Substitutions in a nanobody against the transcriptional repressor SdpR

The target is SdpR from Planctomycetia, possibly a single domain of it: MKDQAEFQACAERLKALADPERLRILQVLFGGPCTVGEIAERLSEDIVKVSHHLSILRRGKIVLPTRQGRFIQYSIHPEVIPAELPTTDVAKIDFGCCHLDLKLEPRET

The starting binder is a nanobody (VHH): QLQLVESGGGLVQAGGSMRLSCAASRNIIFIIMGWHRQAPGKQRELVAKIFADYIKYADSVKGRFTISRDNTKNTVYLQMNSLKVEDTAVYYCAALQYYLGQTYWGQGTQVTVSS

In silico complex, binder last:
């Protein structure tokens, strides 16, 4: 049974994704954990801007920071990873109330 | 390739405790680790999962089961307290390596709770 709190949480997560730069960051993170510096380098973006976008994604529980040594690695949050295995060419994000498929860019090929 | 070996299962009386271990063949720090169980005639269900500081439990085990891990030993544990007959199942360790699109399963260990 759906309730108001579930829809509110889902809406907040959708708002966190509604930005072209945050979608680009997600595409990087679906390829594996990365530090802020690694994301900024891959996207050719300012590290301060990337850090800001990561804070938005973290508050939306879309990414999770994990400390490893002196660095913080960002990963896709386990709460939004679906129970079934994703394919490598489609990023699947599950918010409970809704489900998104993002096509992954095959640039590395 | 990631190999998972469960241990610690067996027979226990209702109200008792048991601890399961799952040893992984390599580093698990960026792997979603979990315990699932399958009772006779039922579908396999999630019991608990852990990734970094994130932990989620099935409602049926909250307050009774605790999942933990020791990254230096590449091992995940499931501490099961206040066991009930309905907890009887084969318990499976699972590892989800999301960015490689792969899930690995252990062979399973039987837990039997007698009244």
């Amino acid at each position: 049974m759906k309730d108001q709190a579930e829809f509110q949480a889902c809406a907040e997560r959708l708002k966190a994704l509604a930005d072209p730069e945050r979608l680009r960051i997600l595409q990087v993170l679906f390829g594996g954990p990365c530090t802020v510096g690694e994301i900024a380098e891959r996207l050719s973006e300012d590290i301060v801007k990337v850090s800001h976008h990561l804070s938005i994604l973290r508050r939306g529980k879309i990414v999770l920071p994990t400390r490893q040594g002196r660095f913080i690695q960002y990963s896709i949050h386990p709460e939004v990873i679906p129970a079934e295995l994703p394919t490598t060419d489609v990023a699947k994000i599950d918010f409970g109330c809704c489900h998104l498929d993002l096509k992954l860019e095959p640039r590395e090929t | 390739q990631l190999q998972l070996v469960e241990s610690g299962g067996g027979l226990v009386q209702a109200g008792g405790s048991m601890r399961l271990s799952c040893a992984a063949s390599r580093n698990i720090i960026f792997i979603i680790m979990g315990w699932h169980r399958q009772a006779p005639g039922k579908q396999r269900e999630l019991v608990a999962k852990i990734f970094a500081d994130y932990i989620k439990y099935a409602d049926s085990v909250k307050g009774r089961f605790t999942i933990s891990r020791d990254n230096t030993k590449n091992t995940v544990y499931l501490q099961m307290n206040s066991l009930k007959v309905e907890d009887t199942a084969v318990y499976y360790c699972a590892a989800l390596q999301y960015y490689l699109g792969q899930t690995y399963w252990g062979q399973g260990t039987q837990v039997t709770v007698s009244s």

The site on the target combines strand residues (Leu64 to Gln68, Gln73, Ser75 and Ile76), a helix and loop from Leu29 to Pro33, and a stretch that includes His77, Pro78, Glu79, Ile81 and Leu85. The nanobody meets it with all three binding loops, CDR1, CDR2 and CDR3. Numbering runs sequentially along each chain and follows no antibody scheme. All structures and binding outcomes here are computed, and none comes from an experiment. Each variant is made from and compared with the current lead, which at first is the starting binder.

1. Q: Binder Ala52, in CDR2, rests against target Thr66. What does changing alanine 52 to leucine do?
A: Predicted affinity stays about the same, and the substitution is not kept. Leucine touches target Leu64 as well as Thr66, so the larger side chain appears to fit in this setting without adding much.

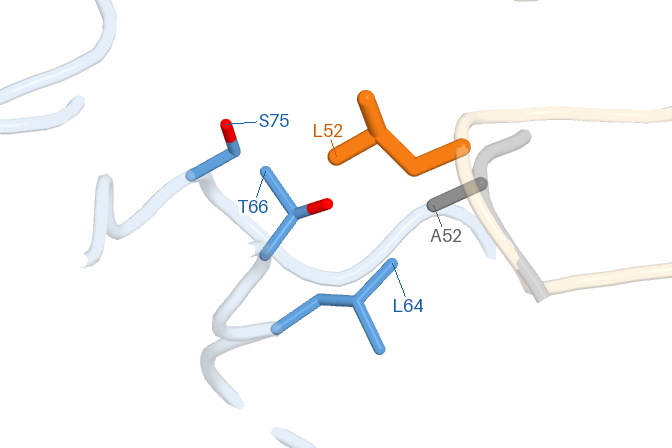
Alanine 52 (gray) to leucine (orange), with target Leu64, Thr66 and Ser75 in blue. The close-ups each come from a single predicted structure, whose polar contacts are dashed; a bond that most other predictions lack is treated as absent in the text.

2. Q: The binder's Phe30, in CDR1, lies against target Pro33, Thr66, Gln68 and Gln73. How does phenylalanine 30 to leucine fare?
A: It leaves predicted affinity essentially unchanged, so the current lead stands. Leucine keeps Pro33 and Thr66 but misses the glutamines, and binder Ile29 leaves target Gln68. Those contacts seem to count for little here.

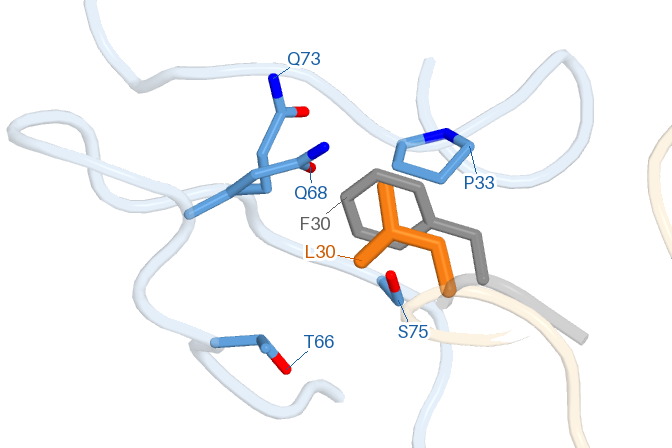
Binder phenylalanine 30 to leucine, with target Pro33, Thr66, Gln68 and Gln73.

3. Q: Binder Thr103, in CDR3, only grazes target Leu85. What follows from changing threonine 103 to serine?
A: No real change in affinity is expected, and threonine stays. Serine has no lasting contact with the target, which suggests that this position is peripheral.

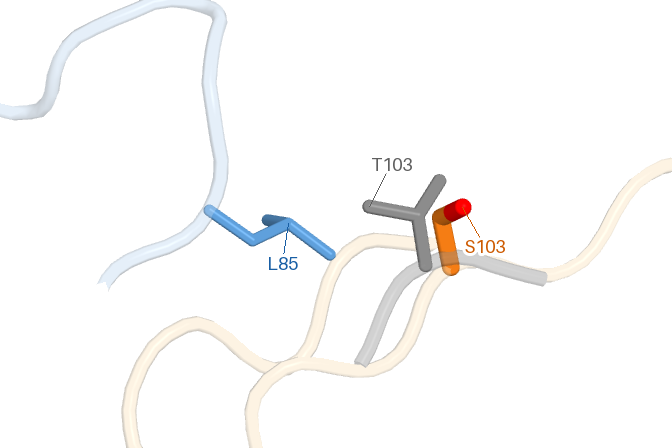
Threonine 103 to serine, with target Leu85.

4. Q: The ring of binder Phe30 spans target Pro33, Thr66, Gln68 and Gln73. What is the effect of phenylalanine 30 to serine?
A: Predicted affinity holds roughly level, and the variant is set aside. Serine makes no stable target contact and binder Ile29 loses target Gln68, while binder Tyr98 gains target Leu85. The ring is apparently dispensable, although the gain elsewhere may offset some loss.

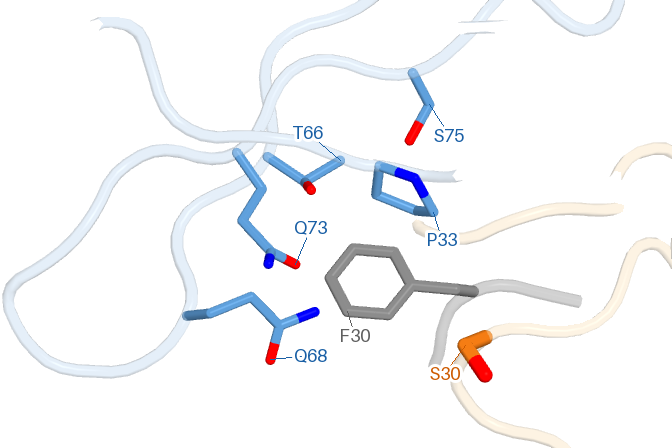
Binder phenylalanine 30 to serine, with target Pro33, Thr66, Gln68 and Gln73.

5. Q: Binder Phe51, in CDR2, sits on target Leu64, Ser75 and Pro78. What happens with phenylalanine 51 to leucine?
A: Predicted affinity rises, and this variant becomes the current lead. Leucine retains Leu64 and Pro78 and gives up Ser75. Binder Tyr54 now reaches target Leu64, while binder Phe30 leaves target Pro33. A smaller side chain that is still nonpolar may let CDR2 settle better on this hydrophobic patch.

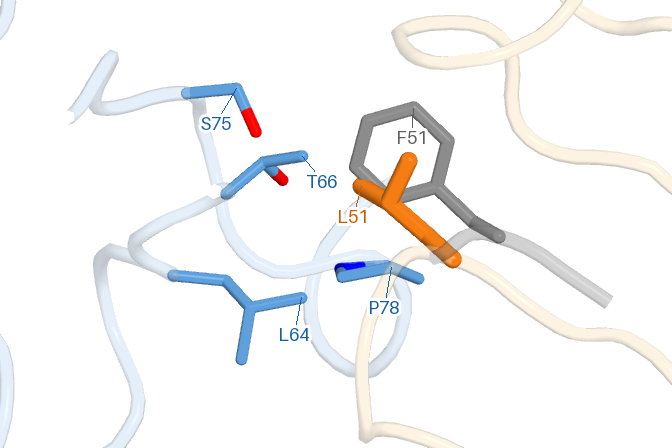
Phenylalanine 51 to leucine, with target Leu64, Thr66, Ser75 and Pro78.

6. Q: Binder Leu51 now contacts target Leu64 and Pro78. How does leucine 51 to threonine compare?
A: Predicted affinity falls sharply, so leucine stays. The variant cannot be placed reliably on the target, leaving its contacts unknown. A short side chain with a hydroxyl is probably a poor partner for these nonpolar residues.

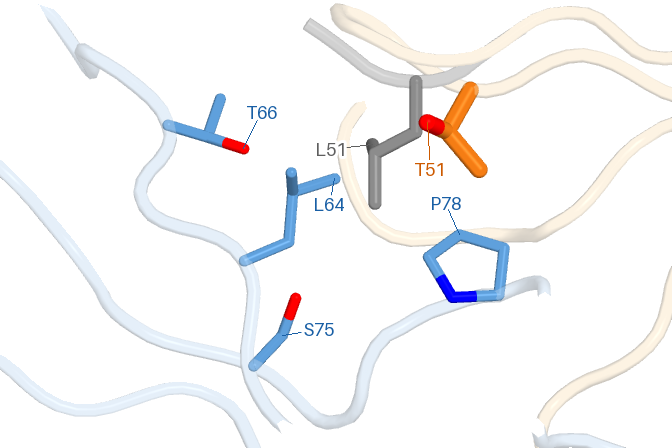
Leucine 51 to threonine, with target Leu64, Thr66, Ser75 and Pro78.

7. Q: In the current lead, Tyr98 of CDR3 hydrogen-bonds to the backbone of target Leu29 and Ile76 and nestles against target Phe30, Ile76 and Ile81. What does tyrosine 98 to leucine do?
A: It is expected to reduce affinity and is dropped. Leucine keeps the nonpolar contacts and adds target Leu85, but the hydrogen bonds vanish. Binder Phe30 gains target Pro33 and binder Ile32 gains target Ile81, whereas binder Ile29 loses target Gln68 and binder Tyr99 loses target Gly32 and Pro33. Hydrophobic contact alone seems unable to replace tyrosine's ring and hydrogen bonding.

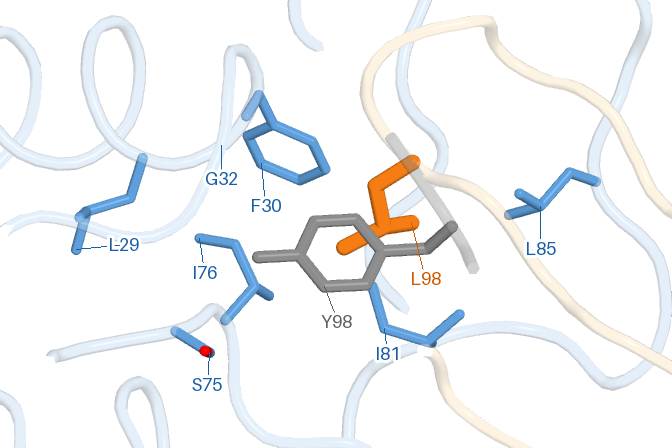
Tyrosine 98 to leucine, with target Leu29, Phe30, Ile76, Ile81 and Leu85.

8. Q: Binder Tyr54, in CDR2, lies along target Leu64, His77, Pro78 and Glu79 and hydrogen-bonds to Glu79. What comes of tyrosine 54 to asparagine?
A: There is a large fall in predicted affinity, and tyrosine is retained. No dependable binding arrangement emerges. Asparagine can form hydrogen bonds, but it probably lacks the reach and broad surface needed to cover this stretch.

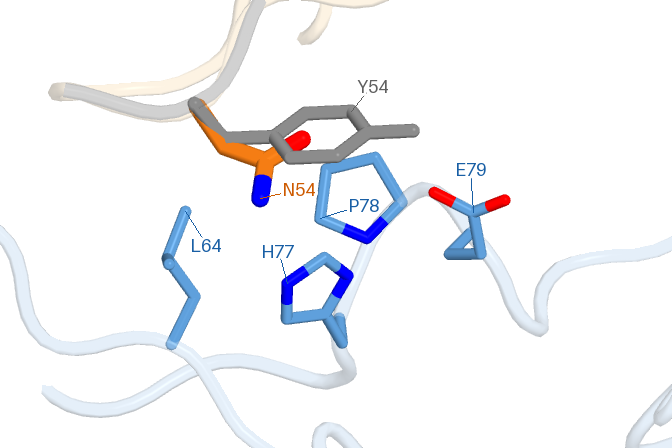
Tyrosine 54 to asparagine, laid onto the earlier design's pose, with target Leu64, His77, Pro78 and Glu79.

9. Q: Binder Tyr98 bonds to the target backbone at Leu29 and Ile76 and touches target Phe30, Ile76 and Ile81. What about tyrosine 98 to isoleucine?
A: Predicted affinity falls, and the current lead stands. Isoleucine contacts target Ile76, Ile81 and Leu85, without target Phe30 or the hydrogen bonds. Binder Phe30 and Ile32 again pick up target Pro33 and Ile81, respectively, but this apparently cannot make up for the lost ring and hydroxyl.

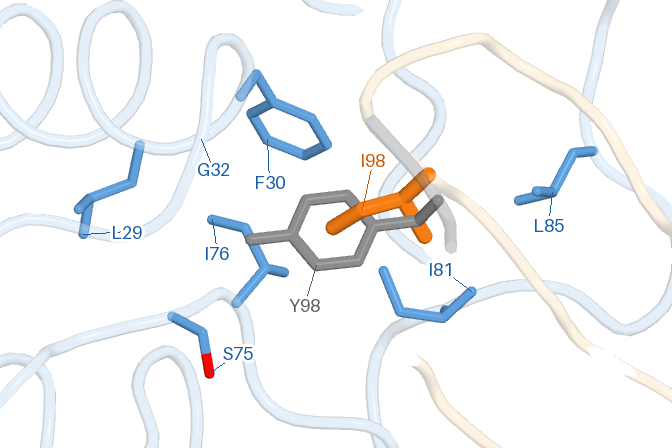
Tyrosine 98 to isoleucine, with target Leu29, Phe30, Ile76, Ile81 and Leu85.

10. Q: Binder Tyr99, in CDR3, covers target Gly31, Gly32 and Pro33 and makes a backbone hydrogen bond with target Arg107. How does tyrosine 99 to tryptophan fare?
A: This substitution is expected to enhance affinity, and it joins Leu51 in the current lead. Tryptophan covers the same glycines and proline without the Arg107 bond, and binder Tyr98 gains target Ser75. Glycines leave the backbone exposed, offering a surface that a broader ring may cover better.

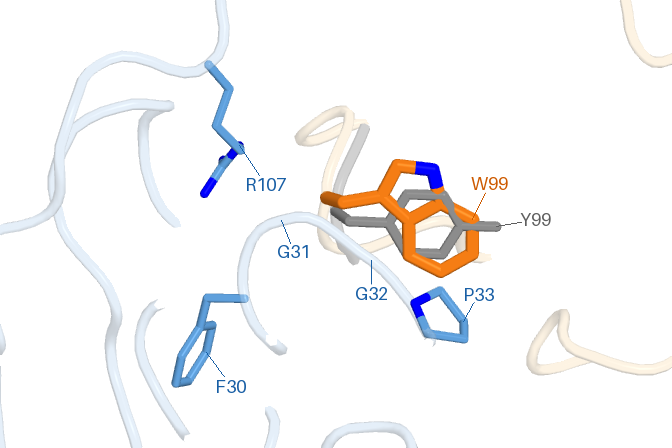
Tyrosine 99 to tryptophan, with target Gly31, Gly32, Pro33 and Arg107.

11. Q: With Leu51 and Trp99 in the binder, its Ala52 still touches target Thr66. What does alanine 52 to leucine do in this setting?
A: Predicted affinity falls steeply, so alanine stays. The modelled complex is too uncertain for contacts to explain why. The same substitution is neutral in variant 1, so perhaps the interface now leaves less room, though neither Leu51 nor Trp99 can be singled out as the cause.

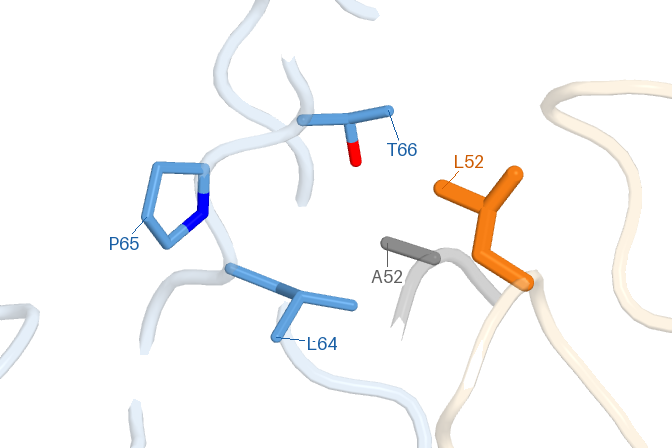
Alanine 52 to leucine, with target Leu64, Pro65 and Thr66.

12. Q: Binder Ile29, in CDR1, leans on target Gln68. What is the effect of isoleucine 29 to threonine?
A: Predicted affinity hardly moves, and isoleucine remains. Threonine also touches Gln68, suggesting that this contact does not require a large hydrophobic side chain.

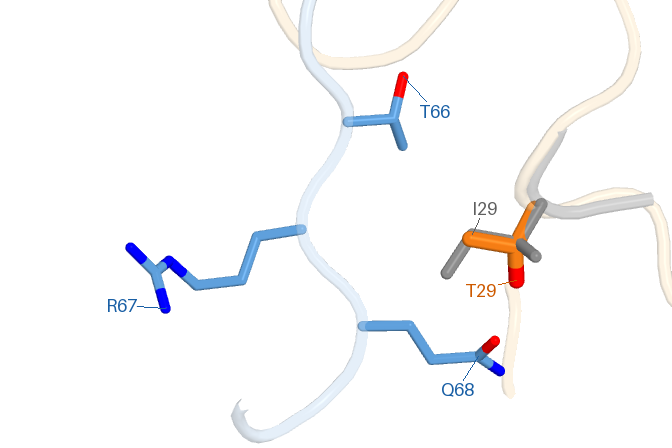
Isoleucine 29 to threonine, with target Thr66, Arg67 and Gln68.

13. Q: Binder Leu51 bridges target Leu64 and Pro78. What follows from leucine 51 to valine?
A: Valine is expected to reduce affinity and is not adopted. It keeps Pro78 but loses Leu64, probably because it is shorter. Together with the phenylalanine and threonine results, this points to a preference for a nonpolar side chain of intermediate size.

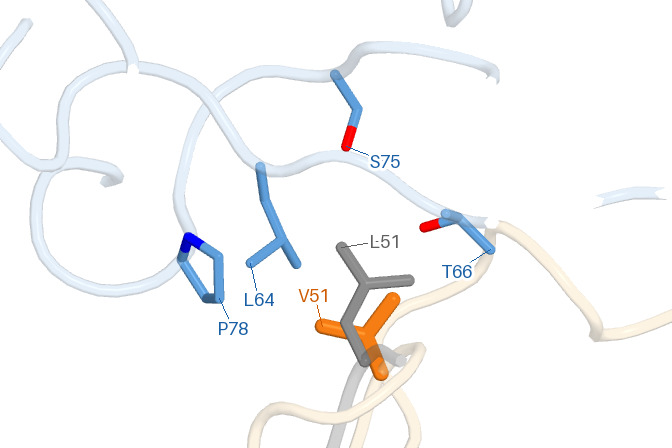
Leucine 51 to valine, with target Leu64, Thr66, Ser75 and Pro78.

14. Q: Binder Tyr98 now touches target Phe30, Ser75, Ile76 and Ile81, alongside its bonds to the backbone of target Leu29 and Ile76. What happens with tyrosine 98 to valine?
A: Predicted affinity falls a long way, and tyrosine stays. Valine contacts only target Phe30 and Ile81. It has no side-chain group for hydrogen bonding and likely fills too little of the space.

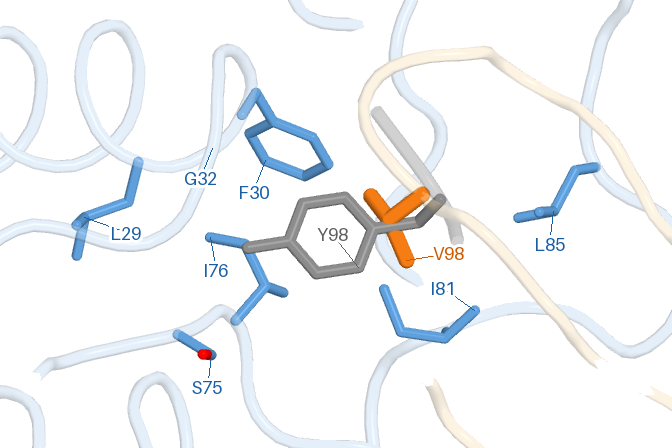
Tyrosine 98 to valine, with target Leu29, Phe30, Ser75, Ile76 and Ile81.

15. Q: Binder Ile29 still meets target Gln68. How does isoleucine 29 to valine compare?
A: The variant roughly matches the current lead in predicted affinity and does not replace it. Valine preserves the Gln68 contact, so isoleucine's extra carbon seems to contribute little.

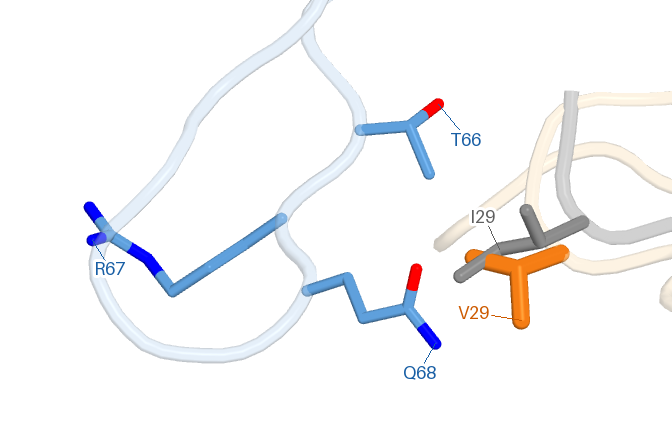
Isoleucine 29 to valine, with target Thr66, Arg67 and Gln68.

16. Q: Binder Tyr98 sits among target Phe30, Ser75, Ile76 and Ile81, bonded to the target backbone at Leu29 and Ile76. What comes of tyrosine 98 to serine?
A: It is expected to reduce affinity greatly and is discarded. Serine merely brushes target Phe30, Gly31 and Gly32. Binder Trp99 trades target Pro33 for target Phe30, and binder Lys49 and Leu100 gain target Pro78 and Leu104, respectively. A hydroxyl seems of little use without the ring that carries it to the target backbone.

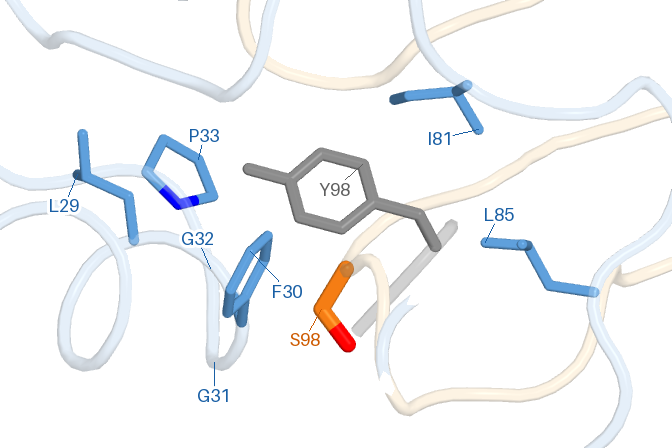
Tyrosine 98 to serine, with target Leu29, Phe30, Gly31, Gly32, Pro33 and Ile81.

17. Q: In the current lead, binder Phe30 touches target Thr66, Gln68 and Gln73. What does phenylalanine 30 to leucine do here?
A: Predicted affinity rises, and the variant becomes the current lead. Leucine keeps those contacts and adds target Pro33. In variant 2 the same substitution misses the glutamines and is neutral, so the binder carrying Leu51 and Trp99 may present CDR1 in a way that better suits leucine.

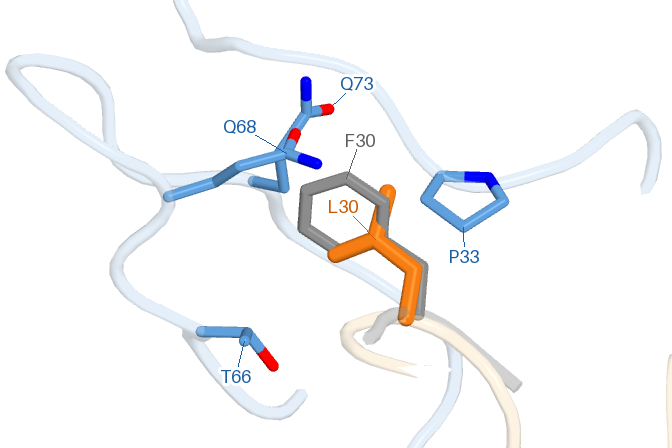
Binder phenylalanine 30 to leucine, with target Pro33, Thr66, Gln68 and Gln73.

The best design overall carries Leu30, Leu51 and Trp99, and its predicted affinity is far above that of the starting binder, with a confidently modelled interface. Its sequence is: QLQLVESGGGLVQAGGSMRLSCAASRNIILIIMGWHRQAPGKQRELVAKILADYIKYADSVKGRFTISRDNTKNTVYLQMNSLKVEDTAVYYCAALQYWLGQTYWGQGTQVTVSS

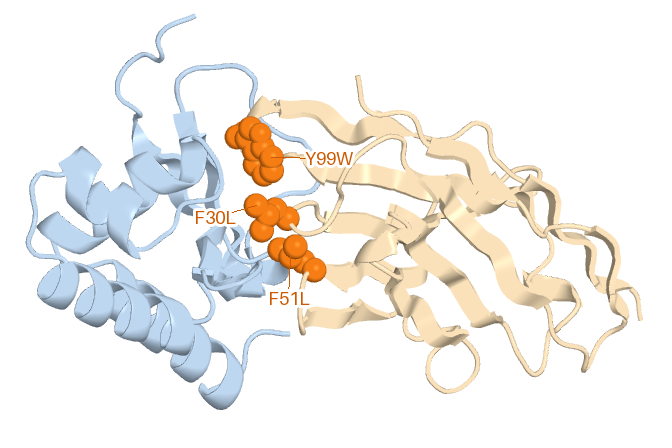
The final complex, with the target in pale blue, the binder in pale orange and the side chains that differ from the start as orange spheres.

Against this target, the predictions favor an interface built around binder Tyr98 and Tyr54, each combining ring contacts with hydrogen bonding. Tyr98 reaches the backbone of target Leu29 and Ile76 from among hydrophobic residues, and Tyr54 bonds to target Glu79. They also favor a medium-sized nonpolar leucine at binder position 51 for target Leu64 and Pro78, and a broad tryptophan ring at 99 over target Gly31 to Pro33. With those in place, leucine is preferred at binder position 30 and a small alanine at 52.

In the final model, binder Lys56 also forms a salt bridge with target Glu79, binder Lys49 bonds to the backbone of target Pro78, and binder Ile32 and Leu96 touch target Pro78 and Leu85, respectively, but no variant tests their importance. Binder positions 29 and 103 tolerate the substitutions tried.

The predictions argue against aliphatic or small residues at binder position 98, asparagine at 54, short branched side chains at 51 and, once Leu51 and Trp99 are present, leucine at 52. They also favor rechecking a neutral substitution after the interface changes, since it may then raise or lower predicted affinity.